User: I want to learn what makes a small protein bind this target well. Here are the two sequences I have.
Target: MPLTIPDTPFGDRVRRRLETEVVGWLTTVNANGTPRPSPIWFLWEGDSILIYSKDGTSRTRNLGRNGACSFNFDGNGTGGDIIVLEGTAVVSEDPPSTEIPAYQGKYRDEIPRIGMDPGTFAMAYPVPIRFTPERLRGH
Starting binder: MSFEEYEKYHEILLKDLKEFVKENGLTGSDSMQEVADMFLEYVKKKHKDDKGLVEFAKLYTRDLFLIGDMMDDYYDILEELS

This is the structural model for those sequences.
């Protein structure tokens, strides 16, 4: 079932952070059932999150076995500003990041910060992942 | 950097990280920050004359995005060696 972010002050904050946050945490499930959290860049597209990953990672292998994922942001450090999405992710058939103008716009400054240009980034992180949230938790 | 430079540097650092994990008997009980700090010093010492590699290693171990790659690489190595 697609998630509807509520039309409340909490929901407004969720939408804002999804639009503006540079880094989120995606947790995948290892073969032995343990969680594997990792920081990722992401693009919120209104009903799903687009991520670009390196080829051959545990993240991509885990998703091939089990698509169950959670996505969260850092809180405020004292238990506030908590946003957690739970849902399913797959390796998708989205085009390379260079062909996604919103992604290029969001990470315009961050790609050079890691020493790359957009073409190099797309070749280094060629695997598109699409996370579809099904539940939202937080406060 | 070019993709060819990135690929070369990352390949060297993966090999180094595997050797580093073996040499120090790491099992995953140390924090990622501690592992990253120790690994950067290992790379600086081993490759002191390769300024490009050392600069990439600083990003790999310190950048808020690239440390996620290092974390994935590290735990993949631990699984492989288990």
């Amino acid at each position: 079932m697609p998630l509807t972010i509520p039309d409340t002050p909490f929901g407004d904050r969720v939408r804002r952070r999804l639009e503006t946050e540079v880094v989120g945490w995606l947790t995948t499930v290892n073969a032995n059932g343990t969680p594997r959290p990792s920081p990722i860049w992401f693009l919120w597209e209104g009903d799903s999150i687009l991520i670009y990953s390196k080829d051959g990672t545990s993240r991509t292998r885990n998703l091939g076995r089990n698509g169950a994922c959670s996505f969260n942001f850092d809180g405020n450090g004292t238990g506030g500003d908590i946003i957690v999405l739970e849902g399913t992710a797959v390796v998708s058939e989205d085009p390379p990041s260079t062909e996604i103008p919103a992604y290029q716009g969001k990470y315009r400054d961050e790609i050079p910060r890691i020493g790359m240009d957009p073409g190099t980034f797309a070749m280094a992180y060629p695997v598109p992942i699409r996370f579809t949230p099904e539940r939202l938790r937080g406060h | 950097m070019s993709f060819e430079e990135y690929e070369k540097y990352h390949e060297i650092l993966l090999k180094d990280l595997k050797e580093f994990v073996k040499e120090n008997g790491l099992t995953g009980s140390d924090s990622m920050q501690e592992v990253a700090d120790m690994f950067l010093e290992y790379v600086k010492k081993k490759h002191k004359d390769d300024k490009g590699l050392v600069e990439f290693a600083k990003l790999y171990t310190r950048d808020l995005f690239l440390i996620g790659d290092m974390m994935d690489d590290y735990y993949d190595i631990l699984e492989e060696l288990s």
What is the target, and where does the binder sit?

Advisor: The target is a TIGR03667 family PPOX class F420-dependent oxidoreductase from Acidimicrobiia bacterium, possibly just one domain of it. Such enzymes use the cofactor F420 in redox chemistry. The binder is an 82-residue minibinder made of helices. Everything we discuss here, the structures as well as the binding effects, comes out of computation; none of it has been measured in a laboratory.

The site mixes two surfaces. One is oily: the target's W25, P37, P39, W41, I114, F121, M123 and A124. The other is basic: its R36, K54, R59, R61 and R113. In the starting model, the binder's helix 1 lies near M123 and A124, F65 on helix 4 reaches the oily part, and a row of acids along helix 4 faces the basic part.

User: Take the starting design as the baseline. F3 is on helix 1 and L59 on helix 3. Is binding impaired by F to W at position 3 with L to I at position 59?

Advisor: Yes, the prediction is that it's impaired. Yet the listed contacts at both positions survive. W3 still packs against the target's M123 and A124 and keeps its backbone hydrogen bond to T120, and I59 still packs on I114. The one recorded loss is elsewhere, a hydrogen bond from the binder's D76 to S58. The larger tryptophan may fit less comfortably, but the contacts don't settle it. The baseline is unchanged.

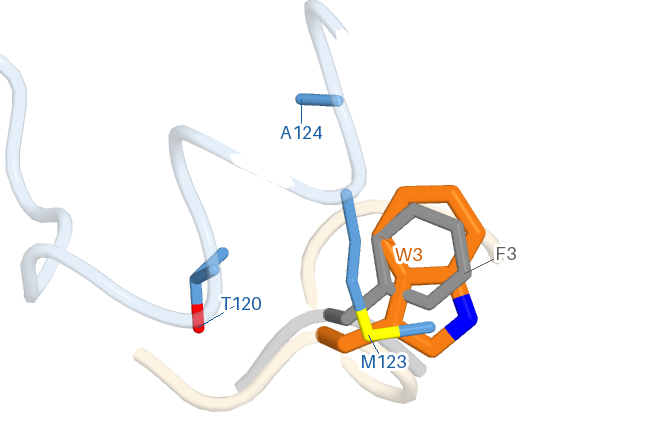
F3W on the binder, with the old side chain in gray, the new one in orange and the target's T120, M123 and A124 in blue. These views use one predicted model apiece and draw its polar contacts as dashes; a bond that most other predictions lack is treated as absent in the text.

User: Next, L to N at position 59 and D to F at position 72, on helix 4. Is this variant a poorer binder than the baseline?

Advisor: Yes, a poorer one by prediction. L59 packs on the target's I114, while N59 hardly reaches it. D72 forms a salt bridge with the target's R59, and F72 replaces that with packing on S38 and R59. A likely reason is that a polar side chain now faces an oily residue while an acid facing an arginine is gone. The two mutations come together, so neither can be blamed alone. The starting design remains the baseline.

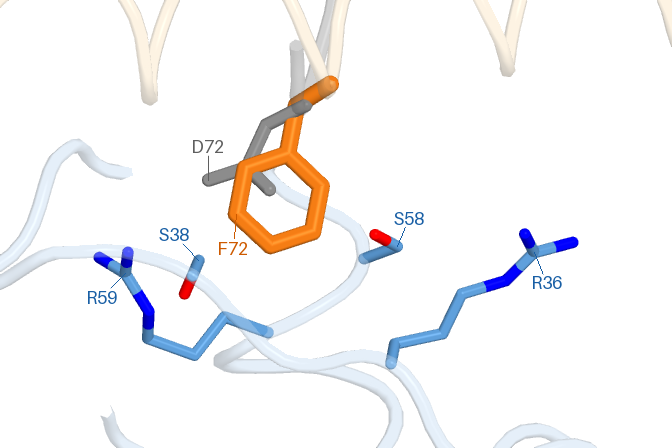
D72F on the binder, with the target's R36, S38, S58 and R59.

User: What about F to V at position 3 plus L to Y at position 64, in the loop before helix 4? Does that disrupt the association?

Advisor: Yes, the model expects it to be disrupted, even though Y64 gains a good deal: packing on the target's V23 and R113, and hydrogen bonds to E110 and R113. At position 3, V3 packs on T120 and M123 but loses A124 and the backbone hydrogen bond to T120. Valine is smaller than phenylalanine, so it probably fills the oily patch less well. New contacts at one position evidently don't guarantee a better prediction overall. The baseline stays put.

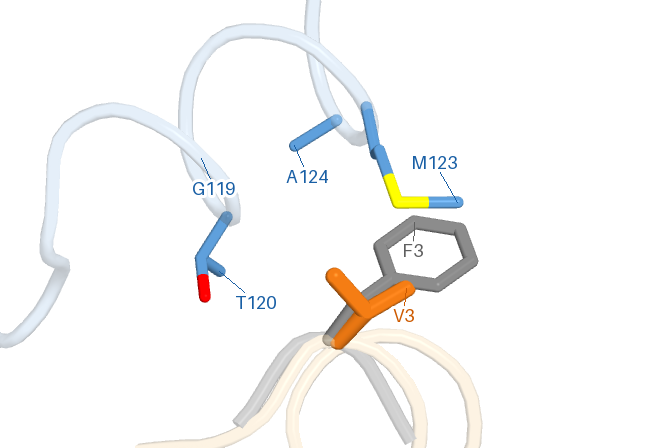
F3V on the binder, with the target's G119, T120, M123 and A124.

User: Would L to M at position 59 with D to G at position 72 be a stronger or a weaker candidate?

Advisor: Neither; the two designs are predicted to be about equivalent. M59 keeps the packing on the target's I114, as one might expect of another flexible, oily side chain. G72 has no side chain to offer and loses the salt bridge with R59, apparently at little cost. That suggests this particular salt bridge contributes modestly, unless the methionine is compensating. The variant isn't adopted, so the starting design is still the baseline.

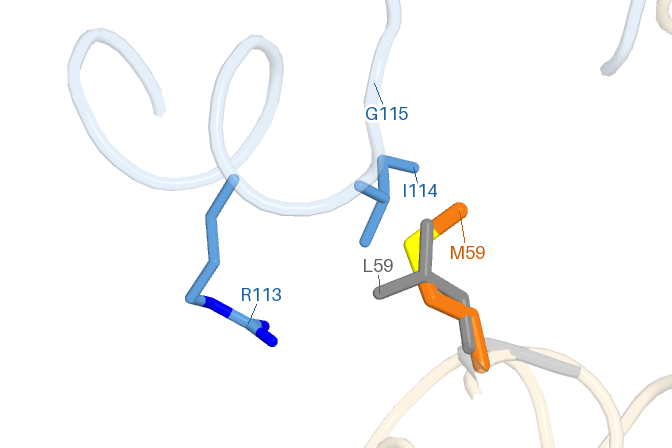
L59M on the binder, with the target's R113, I114 and G115.

User: Now the binder's first residue, in the loop ahead of helix 1: M to F at position 1, along with F to Y at position 3. Is binding impaired?

Advisor: Yes, it's predicted to be impaired. F1 keeps the backbone pairing with the target's G115 but loses M1's packing on M116 and its backbone hydrogen bond to T120. Y3 still packs on M123 and A124, though its own backbone hydrogen bond to T120 disappears. A new salt bridge from the binder's D69 to K54 doesn't make up the difference. The stiffer ring at position 1 may suit this spot less than methionine, but the pair can't be separated. The baseline doesn't move.

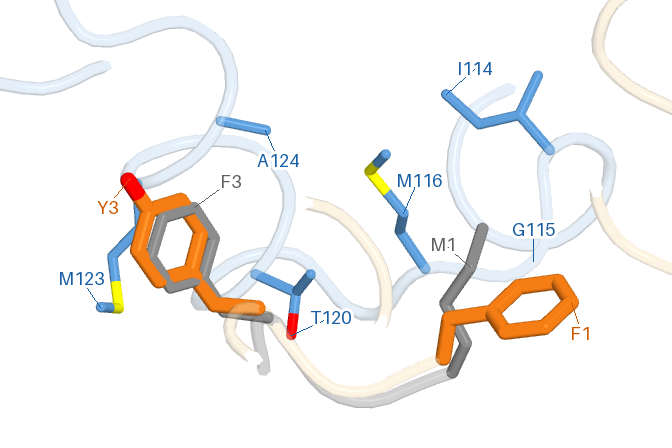
M1F and F3Y on the binder, with the target's I114, G115, M116, T120, M123 and A124.

User: Consider G to D at position 28, in a loop, and D to S at position 76, on helix 4. Is this variant a poorer binder than the baseline?

Advisor: No, it's a better binder in the predictions. G28 touches nothing steadily, whereas D28 forms a salt bridge with the target's R36. D76 had salt bridges with R36 and R61; S76 keeps only a hydrogen bond to R61. Nearby, D72 gives up its salt bridge with R59 and instead packs on T57 and bonds to the backbone of S58. Plausibly, D28 takes over the job of pairing with R36, though the credit belongs to the two mutations jointly. Both are carried forward, and this design becomes the baseline.

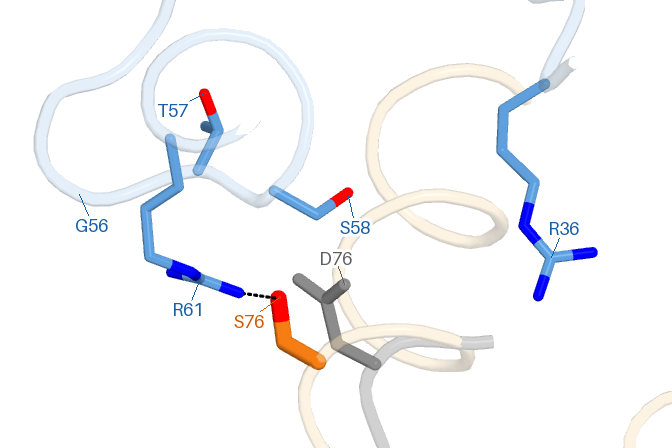
D76S on the binder, with the target's R36, G56, T57, S58 and R61.

User: On that new baseline, does F to Y at position 65 with D to Y at position 72, both on helix 4, disrupt the association?

Advisor: Yes, and the predicted loss is large. Y65 retains all of F65's packing, on the target's I40, W41, I114, F121 and Y125. Y72 swaps the hydrogen bonds to S58 for one to S38, with packing on S38, S58 and R59. The salt bridge between D28 and R36 is also lost. Tyrosine's extra hydroxyl may be unwelcome in the oily pocket at 65, but the bulk at 72 could matter too. The baseline keeps D28 and S76 and nothing from this variant.

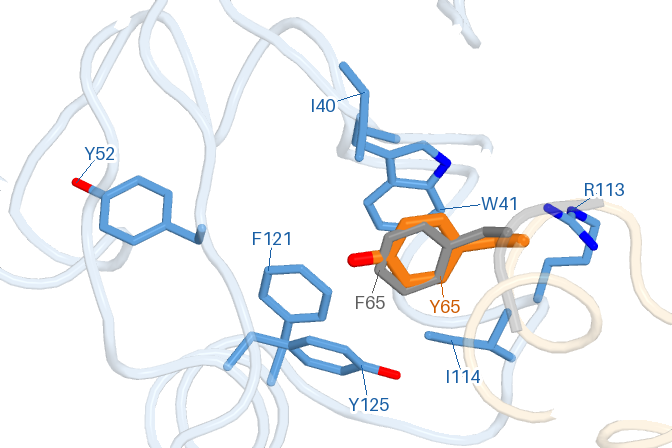
F65Y on the binder, with the target's I40, W41, Y52, R113, I114, F121 and Y125.

User: S to Y at position 2, near the start of the chain, and M to V at position 71, on helix 4: stronger or weaker?

Advisor: Weaker, according to the model. Position 2 sits at the edge, and Y2 makes only glancing contact with the target's D117 and T120, little more than S2 did. M71 packs on P39, and V71 finds no steady partner. The shorter side chain probably can't reach, which would fit the result, though the tyrosine isn't ruled out as a contributor. The baseline is kept.

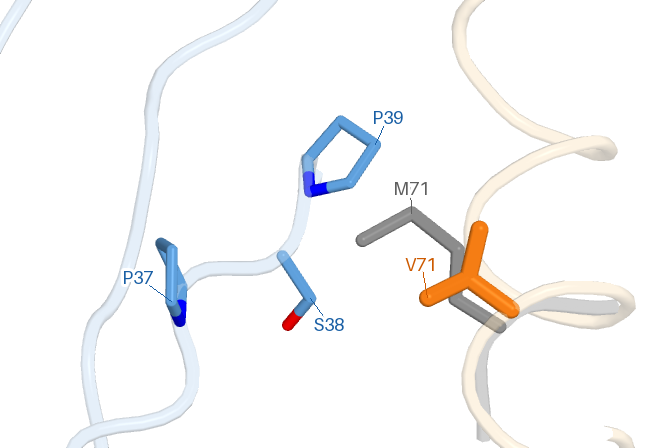
M71V on the binder, with the target's P37, S38 and P39.

User: Is binding impaired by L to R at position 66 together with E to R at position 79, both on helix 4?

Advisor: Yes, severely, by prediction. L66 packs on the target's I114, but R66 lies close to R113. E79 forms a salt bridge with R61, and R79 puts a positive charge there instead. Repulsion between like charges is the obvious inference at both places. D28 also loses its salt bridge with R36. The baseline stands.

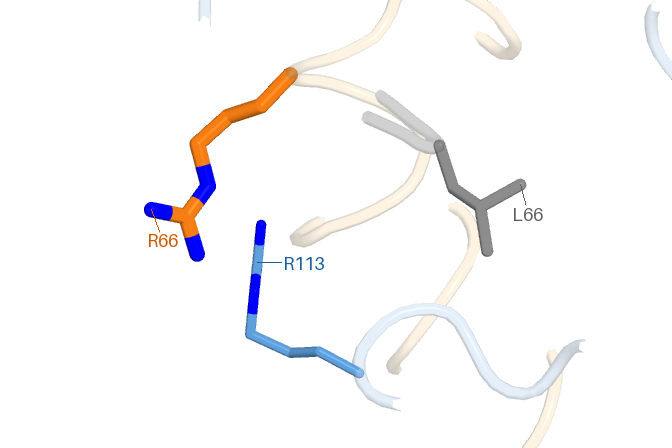
L66R, with the old binder laid onto the new pose, and the target's R113.

User: How about F to I at position 3 with D to K at position 72? Is it a poorer binder than the baseline?

Advisor: Yes, much poorer in the predictions. I3 still packs on the target's T120, M123 and A124, so oily contact persists there. K72, however, has no steady contact, where D72 bonded to S58. Contacts from H10 to K54, and from D28 and Y75 to R36, vanish as well. A lysine adds positive charge to an already basic neighborhood, which may well be the larger problem, but the pair isn't separated. No change to the baseline.

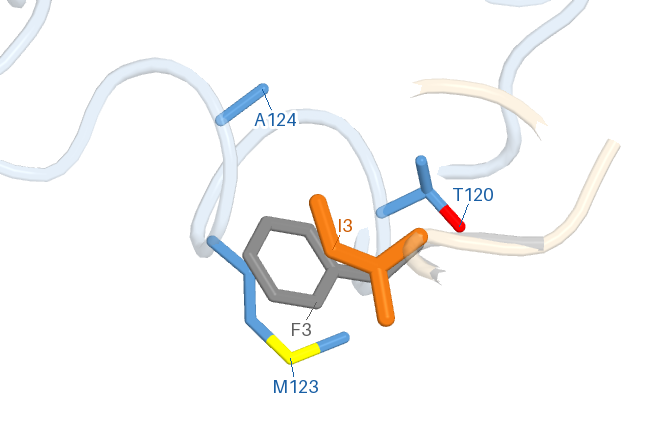
F3I on the binder, with the target's T120, M123 and A124.

User: Does L to F at position 66 with E to G at position 79 disrupt the association?

Advisor: Yes, it's predicted to be disrupted. F66 actually broadens its packing, touching the target's M116 as well as I114. G79 simply drops the salt bridge with R61. Losing an acid opposite an arginine is a reasonable explanation, although the bulkier ring at 66 could also carry a cost. The baseline remains the one with D28 and S76.

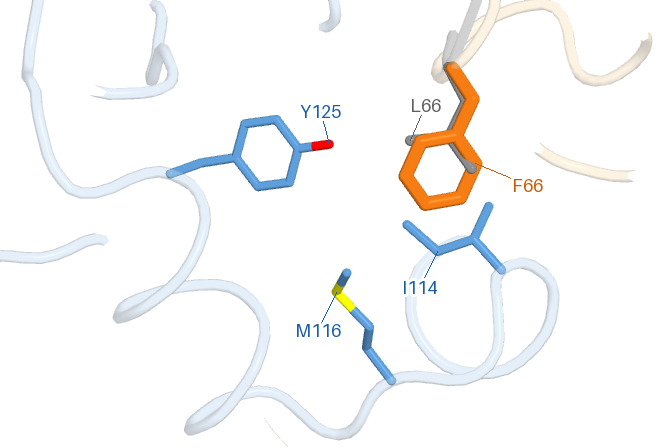
L66F on the binder, with the target's I114, M116 and Y125.

User: F to Y at position 65 again, this time with D to F at position 72. Stronger or weaker?

Advisor: Weaker, by a wide predicted margin. Y65 again keeps every packing partner of F65. F72 packs on the target's S38, S58 and R59 but can't replace D72's hydrogen bonds to S58. Two variants now pair Y65 with a large aromatic at 72, and both fare very badly, so either position could be responsible. The baseline holds.

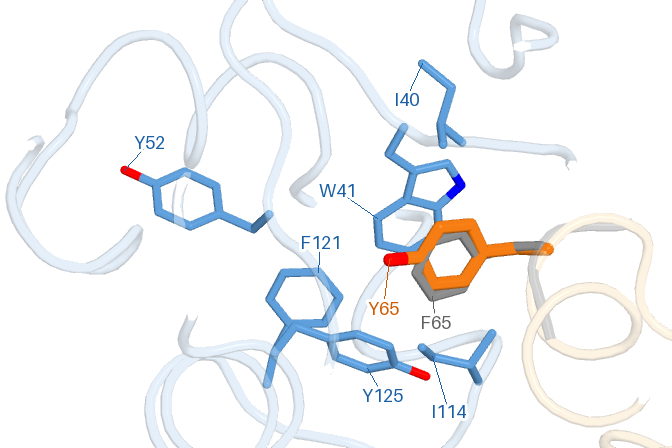
F65Y on the binder, with the target's I40, W41, Y52, I114, F121 and Y125.

User: Is binding impaired by F to Y at position 3 with L to F at position 66?

Advisor: Yes, impaired, the model says. Y3 packs on the target's M123 and A124 just as F3 does, and F66 packs on I114 and gains M116. Nothing in the contacts explains the drop. F66 has now appeared in two variants that score below the baseline, so the extra ring may be too bulky there, but that is only a suspicion. The baseline is untouched.

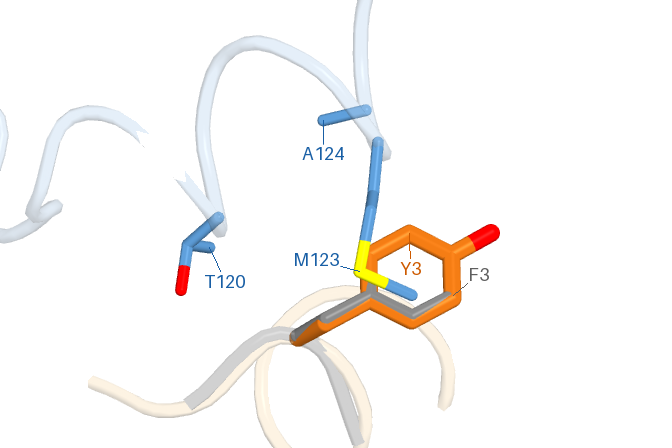
F3Y on the binder, with the target's T120, M123 and A124.

User: Try H to D at position 10, on helix 1, and D to W at position 63, in the loop before helix 4. Is that a poorer binder than the baseline?

Advisor: Yes, poorer by prediction. D10 does well locally, turning a hydrogen bond with the target's K54 into a salt bridge. W63 gives up D63's salt bridge with R113 and packs on R113 and I114 instead. Elsewhere, D28 loses R36, and D69 loses its packing on K54 and Y125. Giving up the acid opposite R113 probably hurts, though the effect isn't isolated. Neither mutation is kept.

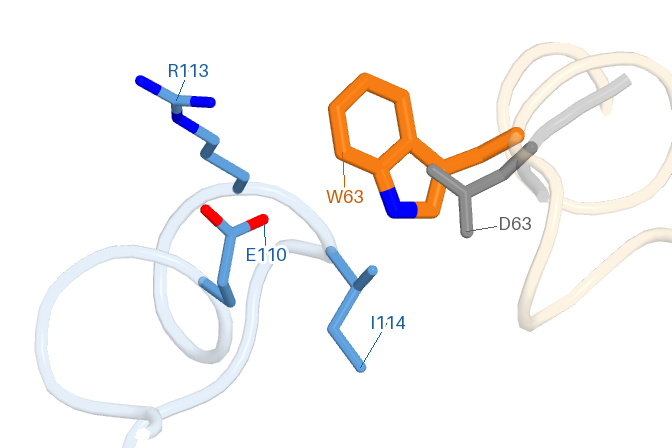
D63W on the binder, with the target's E110, R113 and I114.

User: F to Y at position 3 with D to N at position 72: does it disrupt the association?

Advisor: No, the predictions have association promoted. Y3 holds the same packing on the target's M123 and A124. N72 trades D72's bonds to S58 for hydrogen bonds to S38 and to the backbone of R59. Around it, M71 now packs on W25 and S38, and Y75 bonds to the backbone of P37, while H10 loses K54. Asparagine is small and polar, which seems to suit this spot, but Y3 arrives with it and shares any credit. Both are carried forward, so the baseline now has Y3, D28, N72 and S76.

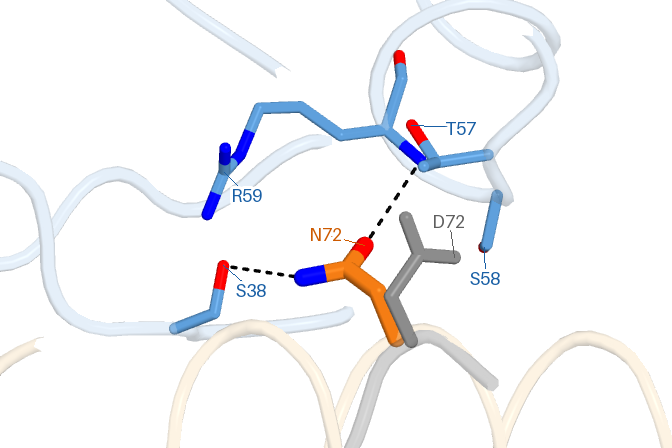
D72N on the binder, with the target's S38, T57, S58 and R59.

User: On this baseline, would Y to F at position 6, on helix 1, with F to Q at position 65 be stronger or weaker?

Advisor: Weaker, and by a lot in the model. F6 keeps packing on the target's M116 and A124 but loses Y6's hydrogen bond to K54. Q65 packs only on W41, with a hydrogen bond to its backbone, and abandons I114, F121 and Y125. A polar side chain is a poor filler for an oily pocket, which likely explains much of the drop. The baseline stays.

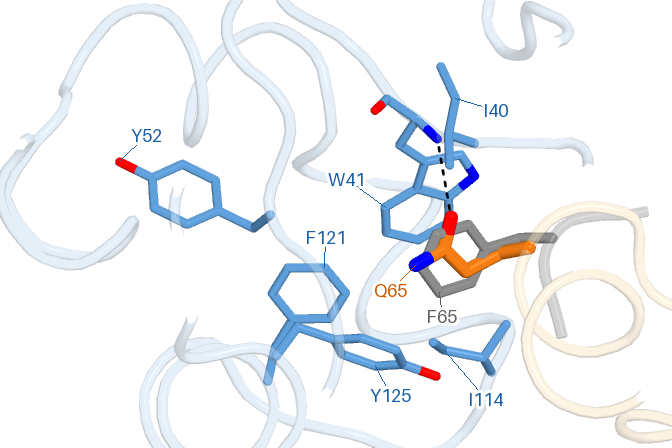
F65Q on the binder, with the target's I40, W41, Y52, I114, F121 and Y125.

User: Is binding impaired by D to E at position 63 with L to P at position 64?

Advisor: Yes, badly, by prediction. D63 has a salt bridge with the target's R113. E63 loses it and ends up close to E110, another acid, so like charges probably repel. P64 makes the same faint contacts with V23 and P39 as L64. N72 also loses its bond to the backbone of R59. From this variant alone, the proline can't be cleared. The baseline is unchanged.

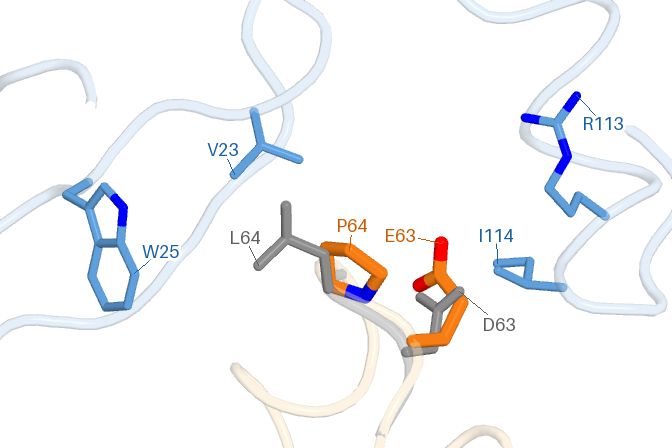
D63E and L64P on the binder, with the target's V23, W25, R113 and I114.

User: And Y to F at position 6 with that same L to P at position 64? Is it a poorer binder than the baseline?

Advisor: No, it's predicted to be about equivalent. F6 loses the hydrogen bond to the target's K54 but keeps its packing on M116 and A124, and P64 still makes only slight contact. The hydroxyl at 6 therefore looks dispensable. This also sheds light on the two previous variants: since F6 and P64 are tolerated together, Q65 and E63 become the likelier culprits there. The baseline isn't replaced.

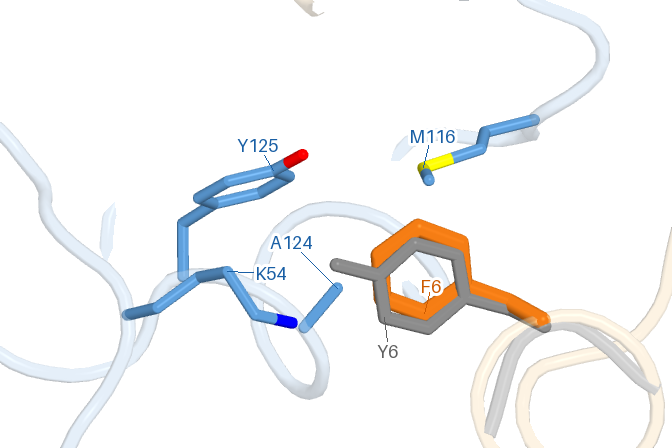
Y6F on the binder, with the target's K54, M116, A124 and Y125.

User: So which design comes out best overall?

Advisor: The one carrying F to Y at 3, G to D at 28, D to N at 72 and D to S at 76. It is predicted to be a far better binder than the starting design.
Final design: MSYEEYEKYHEILLKDLKEFVKENGLTDSDSMQEVADMFLEYVKKKHKDDKGLVEFAKLYTRDLFLIGDMMNDYYSILEELS

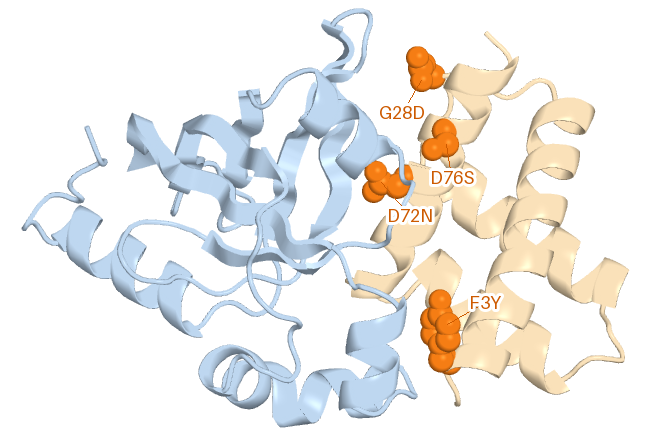
The whole final complex, with the target in pale blue, the binder in pale orange and the side chains that differ from the start as orange spheres.

User: What, then, does this target want from a binder?

Advisor: The predictions favor matching its two surfaces. For the oily one, keep phenylalanine at 65: tyrosine and glutamine both appear only in variants that fare far worse, and glutamine is the clearer case. Keep leucine at 66, since arginine and phenylalanine there both accompany losses. An oily residue suits 59, where methionine is tolerated. Position 3 wants an aromatic, either phenylalanine or tyrosine, though its partners cloud the picture. Methionine at 71 looks useful for its reach.

For the basic surface, place acids opposite the arginines: D28 to R36, D63 to R113 and E79 to R61. Length matters at 63, where even glutamate appears to fail. At 72, a small polar asparagine looks best, and bulky aromatics or lysine are best avoided. Above all, avoid positive charge near the target's arginines and polar groups in its oily pocket. Most of these mutations were modelled in pairs, so treat each lesson as a lead to test, not a settled rule.